The target is a DsrE family protein from Succinivibrio.

Target sequence: MELLIIVKSSACNCVSHNTVKYIVQKAYEEKLNIKGIFFRYDATSITSVEMEKRSDLYGIQKTYTDLYEKYKIPMYVCGGDLQEKGISVESIEKSFTLSGNAELSMMISSCDKVLEL

Starting nanobody, numbered sequentially rather than by an antibody scheme: QVQLQESGGGLVQPGGSLRLSCAASGSGFRPYTMGWYRQVPGKERELVATISDRGRTNFADSARGRFTISRGNAKNTVYLQMNNLKPEDTAVYYCWSLVKGDEFSDTWGQGTQVTVSS

Folding the sequences together gives this model.
Amino acid sequence: MELLIIVKSSACNCVSHNTVKYIVQKAYEEKLNIKGIFFRYDATSITSVEMEKRSDLYGIQKTYTDLYEKYKIPMYVCGGDLQEKGISVESIEKSFTLSGNAELSMMISSCDKVLEL
Amino acid sequence: QVQLQESGGGLVQPGGSLRLSCAASGSGFRPYTMGWYRQVPGKERELVATISDRGRTNFADSARGRFTISRGNAKNTVYLQMNNLKPEDTAVYYCWSLVKGDEFSDTWGQGTQVTVSS
Repeated sequence: MELLIIVKSSACNCVSHNTVKYIVQKAYEEKLNIKGIFFRYDATSITSVEMEKRSDLYGIQKTYTDLYEKYKIPMYVCGGDLQEKGISVESIEKSFTLSGNAELSMMISSCDKVLEL
Repeated sequence: QVQLQESGGGLVQPGGSLRLSCAASGSGFRPYTMGWYRQVPGKERELVATISDRGRTNFADSARGRFTISRGNAKNTVYLQMNNLKPEDTAVYYCWSLVKGDEFSDTWGQGTQVTVSS
């Protein structure tokens, strides 16, 4: 089984992000594959070092960068959503990769389950 | 409007190597993430490899260790070096790119055939 996680919740929704962390940890314990974590909408602020400097993002950026360092899960952020939120693409933390809607569509169609949080 | 032009496909024997190239052309755009997907007829298009504008790479498990991806100095060109090719690598290989003109968009090339057969 291969899982895609789409994160939509802003950094202040700690429950959603703690849930993602738990799901990732359990997936690796059960040897399930995670295709990636894709950040959209309000969650795109989590990927910015400039937003981190302004608000600490409630520690959520570090939560995700720690997951990346430990599990090497690909992490993506929607470029269009960043632009709509006025977030500079140059401010995106190095663990996240800019992506777009066509690539997301292929990820959705190629995995067994999609979780949106 | 940006256009992606693939080249380097062809017929190769098992164990052989090919190098695919993709050049983004057009005016008023900046490419960000670029990469390669592939498609076997009757199946969905699948990731092979991507490389960000900062050089971070991502590989499908089937490609890891055998393929490498790089960008040209101007960042408008992406290369896929494919080594130790196997019959299951036979597919149409599509270039993909996230680009920004006035707005972000992602787009596909026309595809180049890779056939691994003895």

All structures and binding outcomes described here are computed, not measured.

## Step 1: Arg54 to Tyr

With Arg54 changed to Tyr in CDR2, the binder is predicted to hold the target about as tightly as the starting design. The arginine hydrogen-bonds to the backbone of target Ile92, whereas the tyrosine rests against target Lys94. One contact seems to make up for the other. The starting design remains the running best.

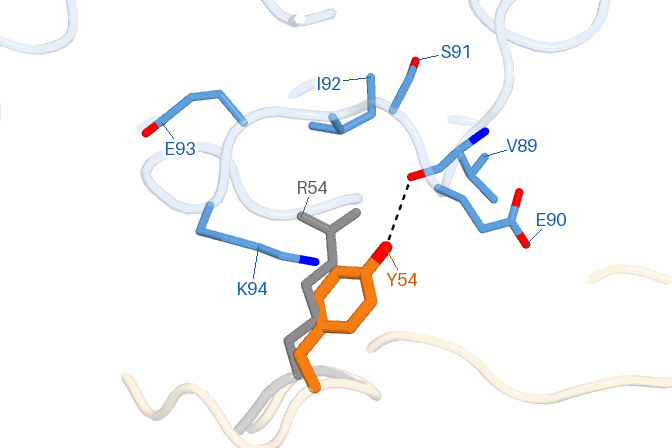
Arg54 to Tyr near target Ile92 and Lys94, with the old side chain in gray, the new one in orange and target residues in blue. Each close-up shows one of several predicted models, with close polar atoms joined by dashes; a bond that most other predictions lack is treated as absent in the text.

## Step 2: Tyr32 to Asn and Thr33 to Ser

Under Tyr32 to Asn and Thr33 to Ser in CDR1, predicted affinity drops sharply. Beforehand, Tyr32 lies against target Val89 and Leu98, and Thr33 hydrogen-bonds to that leucine's backbone. The variant cannot be placed reliably on the target. Removing a ring from a hydrophobic patch is a plausible cost, but threonine's lost methyl group could matter too. Neither change is kept.

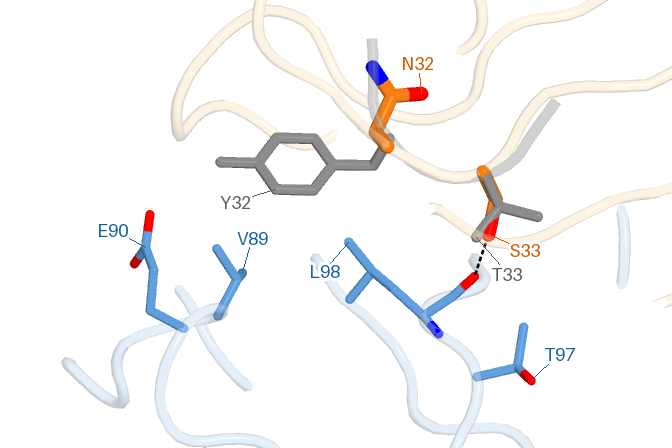
Tyr32 to Asn and Thr33 to Ser, beside target Val89, Glu90, Thr97 and Leu98.

## Step 3: Ser52 to Thr and Asp106 to Leu

For the variant with Ser52 to Thr in CDR2 and Asp106 to Leu in CDR3, modelled binding deteriorates greatly. Ser52 only grazes target Thr97, while Asp106 sits against target Gly100 and Ala102 and hydrogen-bonds to the backbone of target Ala102 and Glu103. A leucine side chain cannot form such bonds, but with paired changes and no dependable pose, the cause stays open. Both are dropped.

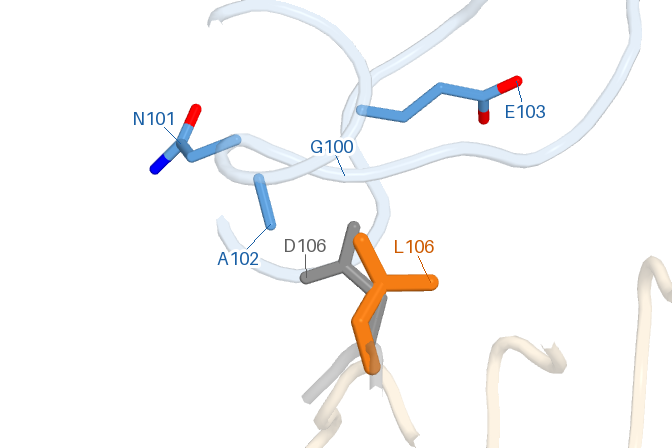
Asp106 to Leu, beside target Gly100, Asn101, Ala102 and Glu103.

## Step 4: Asn58 to Phe

Comparing Asn58 to Phe with the running best, the predicted advantage goes to the running best. This CDR2 asparagine hydrogen-bonds to target Tyr76, and the variant's position on the target is uncertain. Phenylalanine is bulkier and has no polar group, so the site may prefer a compact hydrogen-bonding partner. Asn58 stays.

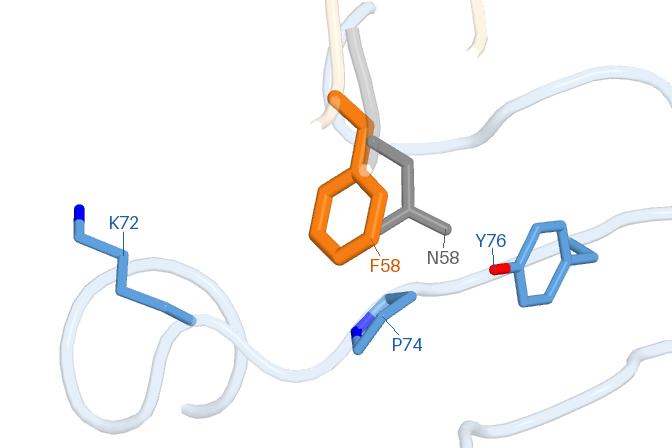
Asn58 to Phe, near target Lys72, Pro74 and Tyr76.

## Step 5: Asp53 to Glu and Glu103 to Tyr

With Asp53 changed to Glu in CDR2 and Glu103 to Tyr in CDR3, the binder is predicted to bind more tightly. Asp53 has no lasting target contact, and the longer glutamate just reaches target Leu98. Binder residue 103 brushes target Gln83 both before and after. Such faint contacts do not explain the gain, and neither change can be credited alone. Both enter the running best.

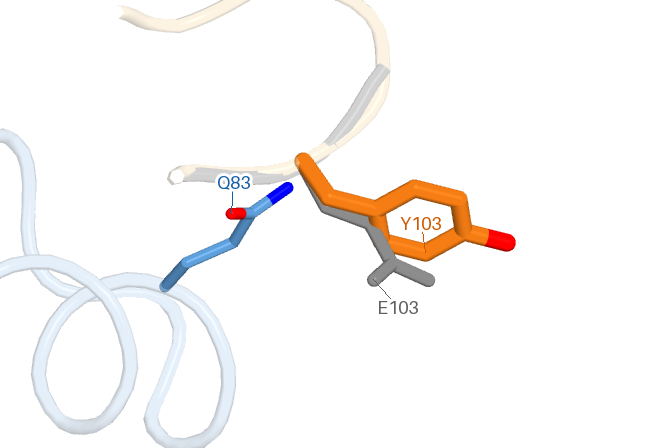
Binder Glu103 to Tyr, next to target Gln83.

## Step 6: Arg56 to Leu

Under Arg56 to Leu in CDR2, computed affinity rises steeply. The arginine lies against target Tyr68 and Ser95, hydrogen-bonding to that tyrosine and to the backbone of target Lys94. The leucine instead settles against target Pro74, Tyr76 and Thr97, whose rings and methyl group plausibly suit a nonpolar side chain.

The whole binder also shifts. Its framework Leu47 now meets target Ala102 and Met106, and its Thr50 hydrogen-bonds to target Glu103. In exchange, binder Arg30 loses its salt bridge to target Glu90, Tyr37 its hydrogen bond to target Glu103, and Arg45 its contact with target Met106. The gain may therefore come from the new seating as well as from the leucine itself. Leu56 is carried forward.

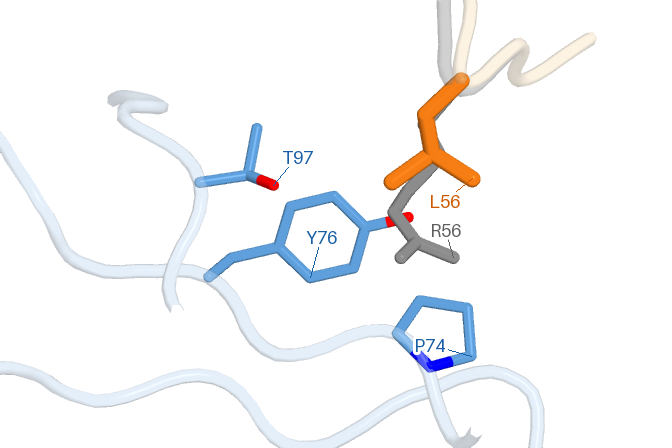
Arg56 to Leu by target Pro74, Tyr76 and Thr97, with the old binder overlaid on the new pose.

## Step 7: Thr33 to His

For the Thr33 to His variant, binding is expected to deteriorate severely. This CDR1 threonine hydrogen-bonds to the backbone of target Leu98, in a strand, and with histidine no trustworthy pose emerges. Reaching a backbone takes a close approach, which a small hydroxyl-bearing side chain probably manages better than a ring. Thr33 is retained.

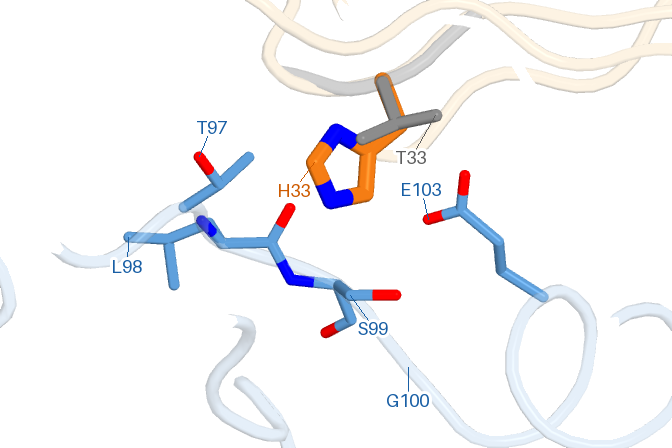
Thr33 to His near target Thr97, Leu98 and Ser99, with the variant overlaid on the earlier pose.

## Step 8: Thr50 to Asn and Phe104 to Tyr

Set against Thr50 to Asn in CDR2 and Phe104 to Tyr in CDR3, the running best has the predicted advantage. Tyr104 preserves the phenylalanine's contacts with target Gly79, Gln83, Val89 and Leu98. Asn50, however, gives up the threonine's hold on target Glu103 and Met106 and hydrogen-bonds to target Tyr76. The binder moves, taking Leu47 off target Ala102 and Met106, and Leu56 off target Pro74. This points toward position 50 without isolating it, and neither change is kept.

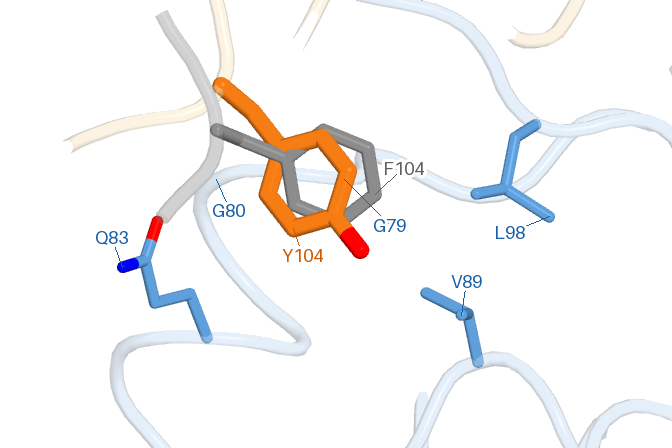
Phe104 to Tyr, among target Gly79, Gly80, Gln83, Val89 and Leu98.

## Step 9: Leu98 to Met and Phe104 to Trp

With its Leu98 changed to Met and Phe104 to Trp, both in CDR3, the binder is predicted to bind much like the running best. Methionine keeps the contact with target Ser99 and adds target Leu98. Tryptophan covers nearly the same patch as phenylalanine, gaining target Gly80 and losing target Val89. These hydrophobic replacements seem tolerated together but bring no net benefit, so the running best stands.

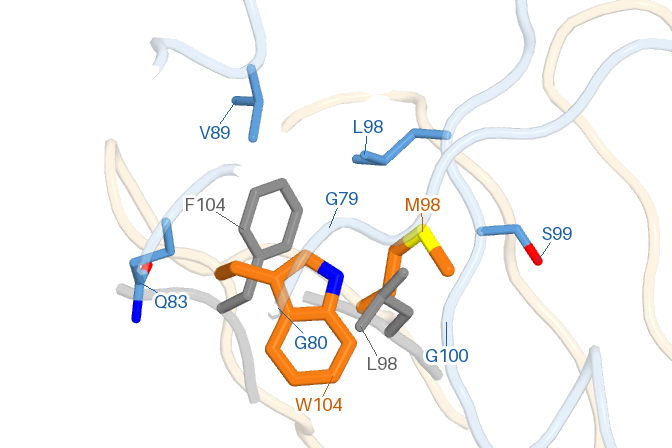
Binder Leu98 to Met and Phe104 to Trp, with target Gly79, Gly80, Gln83, Val89, Leu98 and Ser99.

## Step 10: Thr33 to Trp and Leu98 to Gln

Under Thr33 to Trp and Leu98 to Gln, the binder's modelled affinity falls a long way. The original residues touch the backbone of target Leu98 and the neighbouring Ser99, respectively, while the variant's pose is too uncertain to assign contacts. As in step 7, a ring at position 33 may be too bulky, though the polar glutamine could contribute. Both changes are discarded.

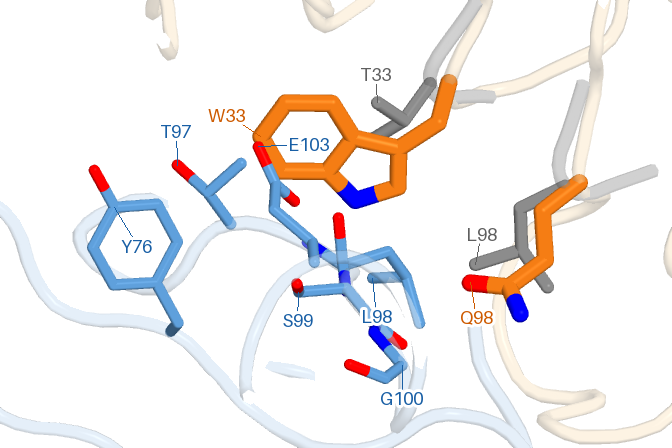
Binder Thr33 to Trp and Leu98 to Gln near target Thr97, Leu98 and Ser99, with the variant overlaid on the earlier pose.

## Step 11: Leu98 to Ser and Tyr103 to Leu

For the variant with Leu98 to Ser and Tyr103 to Leu in CDR3, predicted binding deteriorates. Serine trades packing against target Ser99 for a hydrogen bond to the backbone of target Leu98, while binder residue 103 still only skims target Gln83. The pose slides, restoring the earlier contacts of binder Arg30 and Tyr37 but undoing those that Leu47 and Thr50 gain in step 6. A new hydrogen bond evidently need not mean a better interface. The running best is unchanged.

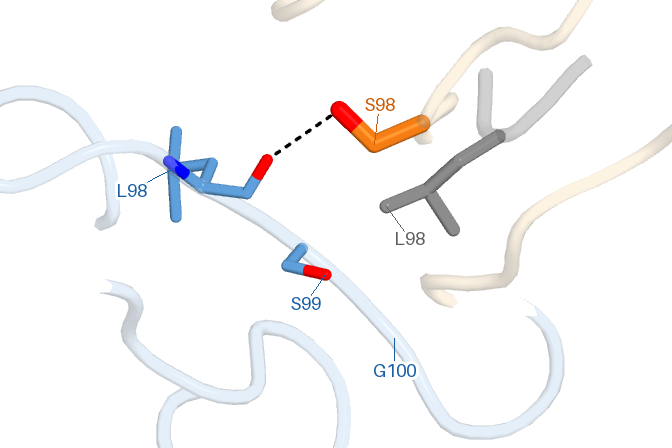
Binder Leu98 to Ser, alongside target Leu98, Ser99 and Gly100.

## Step 12: Thr50 to Leu

Between Thr50 to Leu and the running best, the running best has a large computed advantage. Threonine touches target Glu103 and Met106 and hydrogen-bonds to the glutamate, whereas leucine merely leans on the glutamate. The binder shifts, and its Leu47 and Leu56 lose packing as in step 8. This single change suggests that the target's carboxylate prefers a small hydroxyl donor to a larger nonpolar neighbour. Thr50 stays.

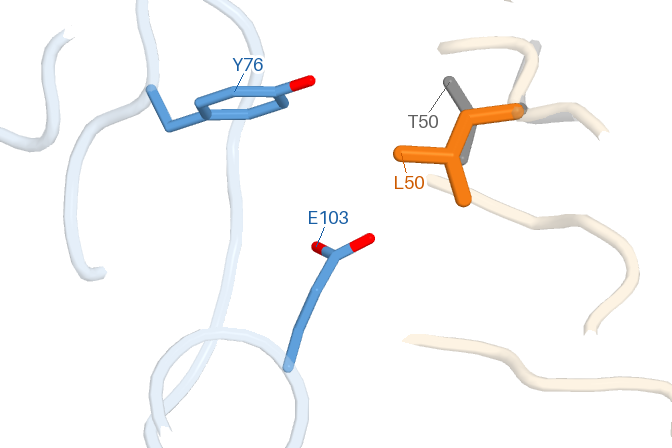
Thr50 to Leu by target Tyr76 and Glu103, with the old binder overlaid on the new pose.

## Step 13: Leu56 to Gly and Asn58 to Ser

With Leu56 changed to Gly and Asn58 to Ser, the binder is predicted to bind far more loosely. In the running best, Leu56 covers target Pro74, Tyr76 and Thr97, and Asn58 hydrogen-bonds to target Lys35, Tyr76 and Glu103. Neither smaller residue keeps a stable contact, and the binder moves, breaking Thr50's hydrogen bond to target Glu103. This part of CDR2 appears to need enough reach to meet the target. Both changes are dropped.

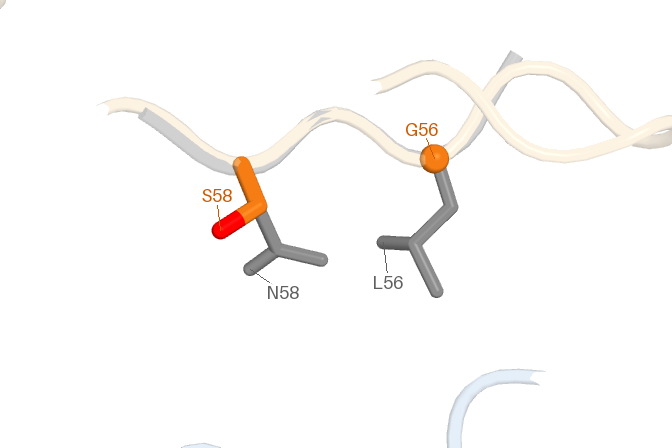
Leu56 to Gly and Asn58 to Ser, with the old binder overlaid on the new pose.

## Step 14: Asp106 to Trp

Under Asp106 to Trp in CDR3, predicted affinity hardly moves. By now the aspartate only grazes target Ala102. The tryptophan finds no consistent partner, although binder Lys100 comes to rest against target Glu90. Position 106, closely engaged in the starting design, seems to matter little in the current pose, which is a reason to recheck contacts as a design evolves. Asp106 is retained.

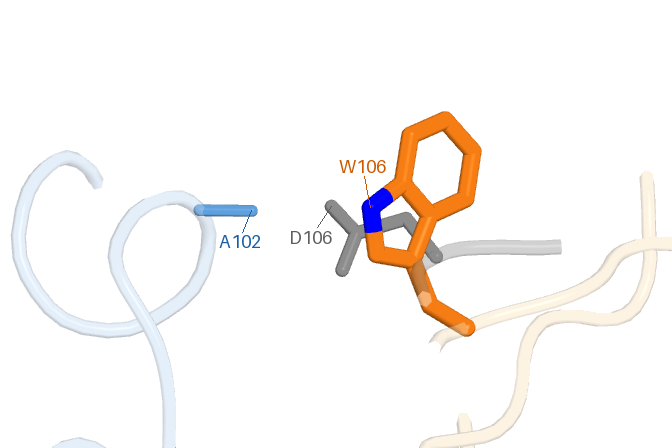
Asp106 to Trp, near target Ala102.

## Step 15: Glu53 to Asp and Asn58 to Asp

For the variant with Glu53 to Asp and Asn58 to Asp in CDR2, binding is expected to weaken greatly. Position 53 has no stable target contact in either form. Asp58 keeps the hydrogen bond to target Tyr76 but loses those to target Lys35 and Glu103, and the pose shifts much as in step 11. Aspartate lacks asparagine's donor group and may repel the target's glutamate, though reversing a change from step 5 could also contribute. Neither change is kept.

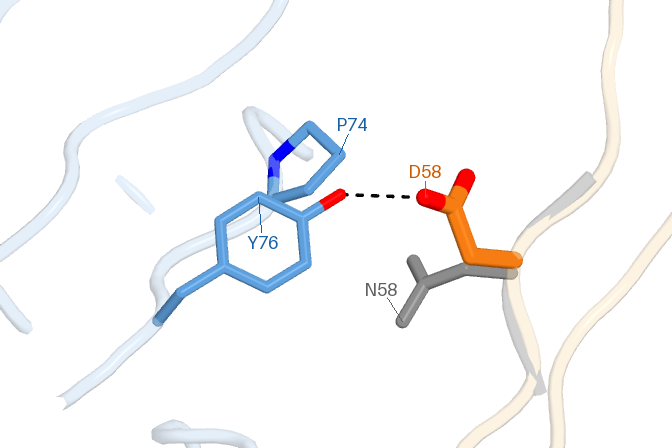
Asn58 to Asp by target Pro74 and Tyr76, with the old binder overlaid on the new pose.

## Step 16: Pro31 to Val

Comparing Pro31 to Val with the running best, the predicted advantage goes to the variant. Neither residue at this CDR1 position steadily touches the target, so contacts do not explain the result. Replacing a rigid proline might let the loop present binder Tyr32 and Thr33 more comfortably, but that is conjecture. Val31 joins the running best.

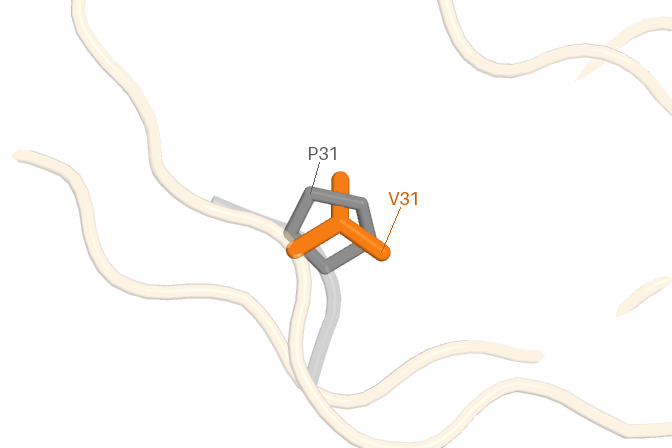
Pro31 to Val in the binder, with no target residue near enough to be drawn.

## Step 17: Tyr32 to Phe

With Tyr32 changed to Phe in CDR1, the binder is predicted to bind about as well as the running best. The ring stays against target Leu98 and also reaches target Val89, while binder Lys100 loses a salt bridge to target Glu90. The hydroxyl looks dispensable, although a gain and a loss may be cancelling. Tyr32 stays.

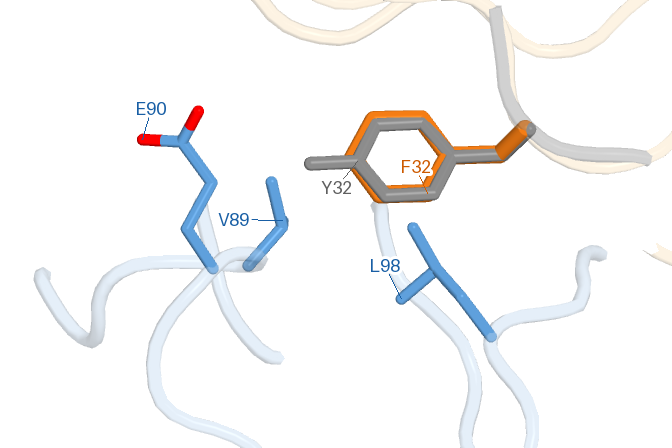
Tyr32 to Phe, beside target Val89, Glu90 and Leu98.

## What the predictions favor

The best design overall comes from step 16 and carries Pro31 to Val, Asp53 to Glu, Arg56 to Leu and Glu103 to Tyr. It is predicted to bind far better than the starting nanobody, through a confidently modelled interface.

Final sequence: QVQLQESGGGLVQPGGSLRLSCAASGSGFRVYTMGWYRQVPGKERELVATISERGLTNFADSARGRFTISRGNAKNTVYLQMNNLKPEDTAVYYCWSLVKGDYFSDTWGQGTQVTVSS

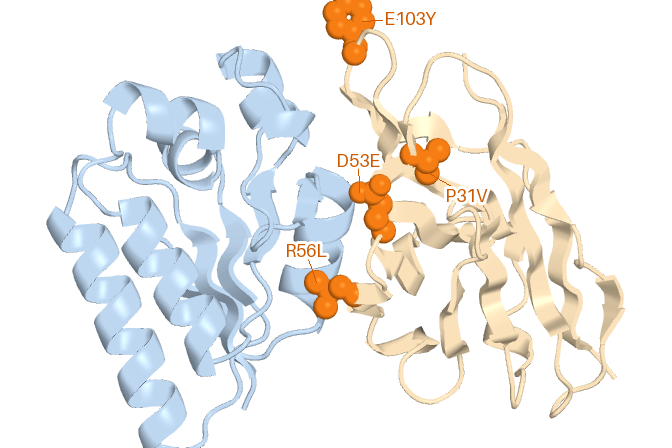
The whole final complex, with the target in pale blue, the binder in pale orange and side chains that differ from the start as orange spheres.

In CDR2, the predictions favor a nonpolar side chain such as leucine at position 56, against target Pro74 and Tyr76. Nearby, they favor compact, neutral hydrogen-bonding residues: Thr50 for target Glu103, and Asn58 for target Lys35, Tyr76 and Glu103. This arrangement goes with framework Leu47 lying against target Ala102 and Met106, packing that several weaker variants lose.

In the other loops, the predictions favor a small Thr33 at the backbone of target Leu98, aromatic rings at binder positions 32 and 104 around target Val89 and Leu98, and a hydrophobic residue at binder position 98, though some of this evidence comes from paired changes. Binder Val31 and the pair Glu53 and Tyr103 are worth keeping despite having little direct contact.

For predicted affinity, avoid rings at binder position 33, a larger nonpolar residue at 50, an aromatic or probably an acidic residue at 58, and shortening 56 and 58 together.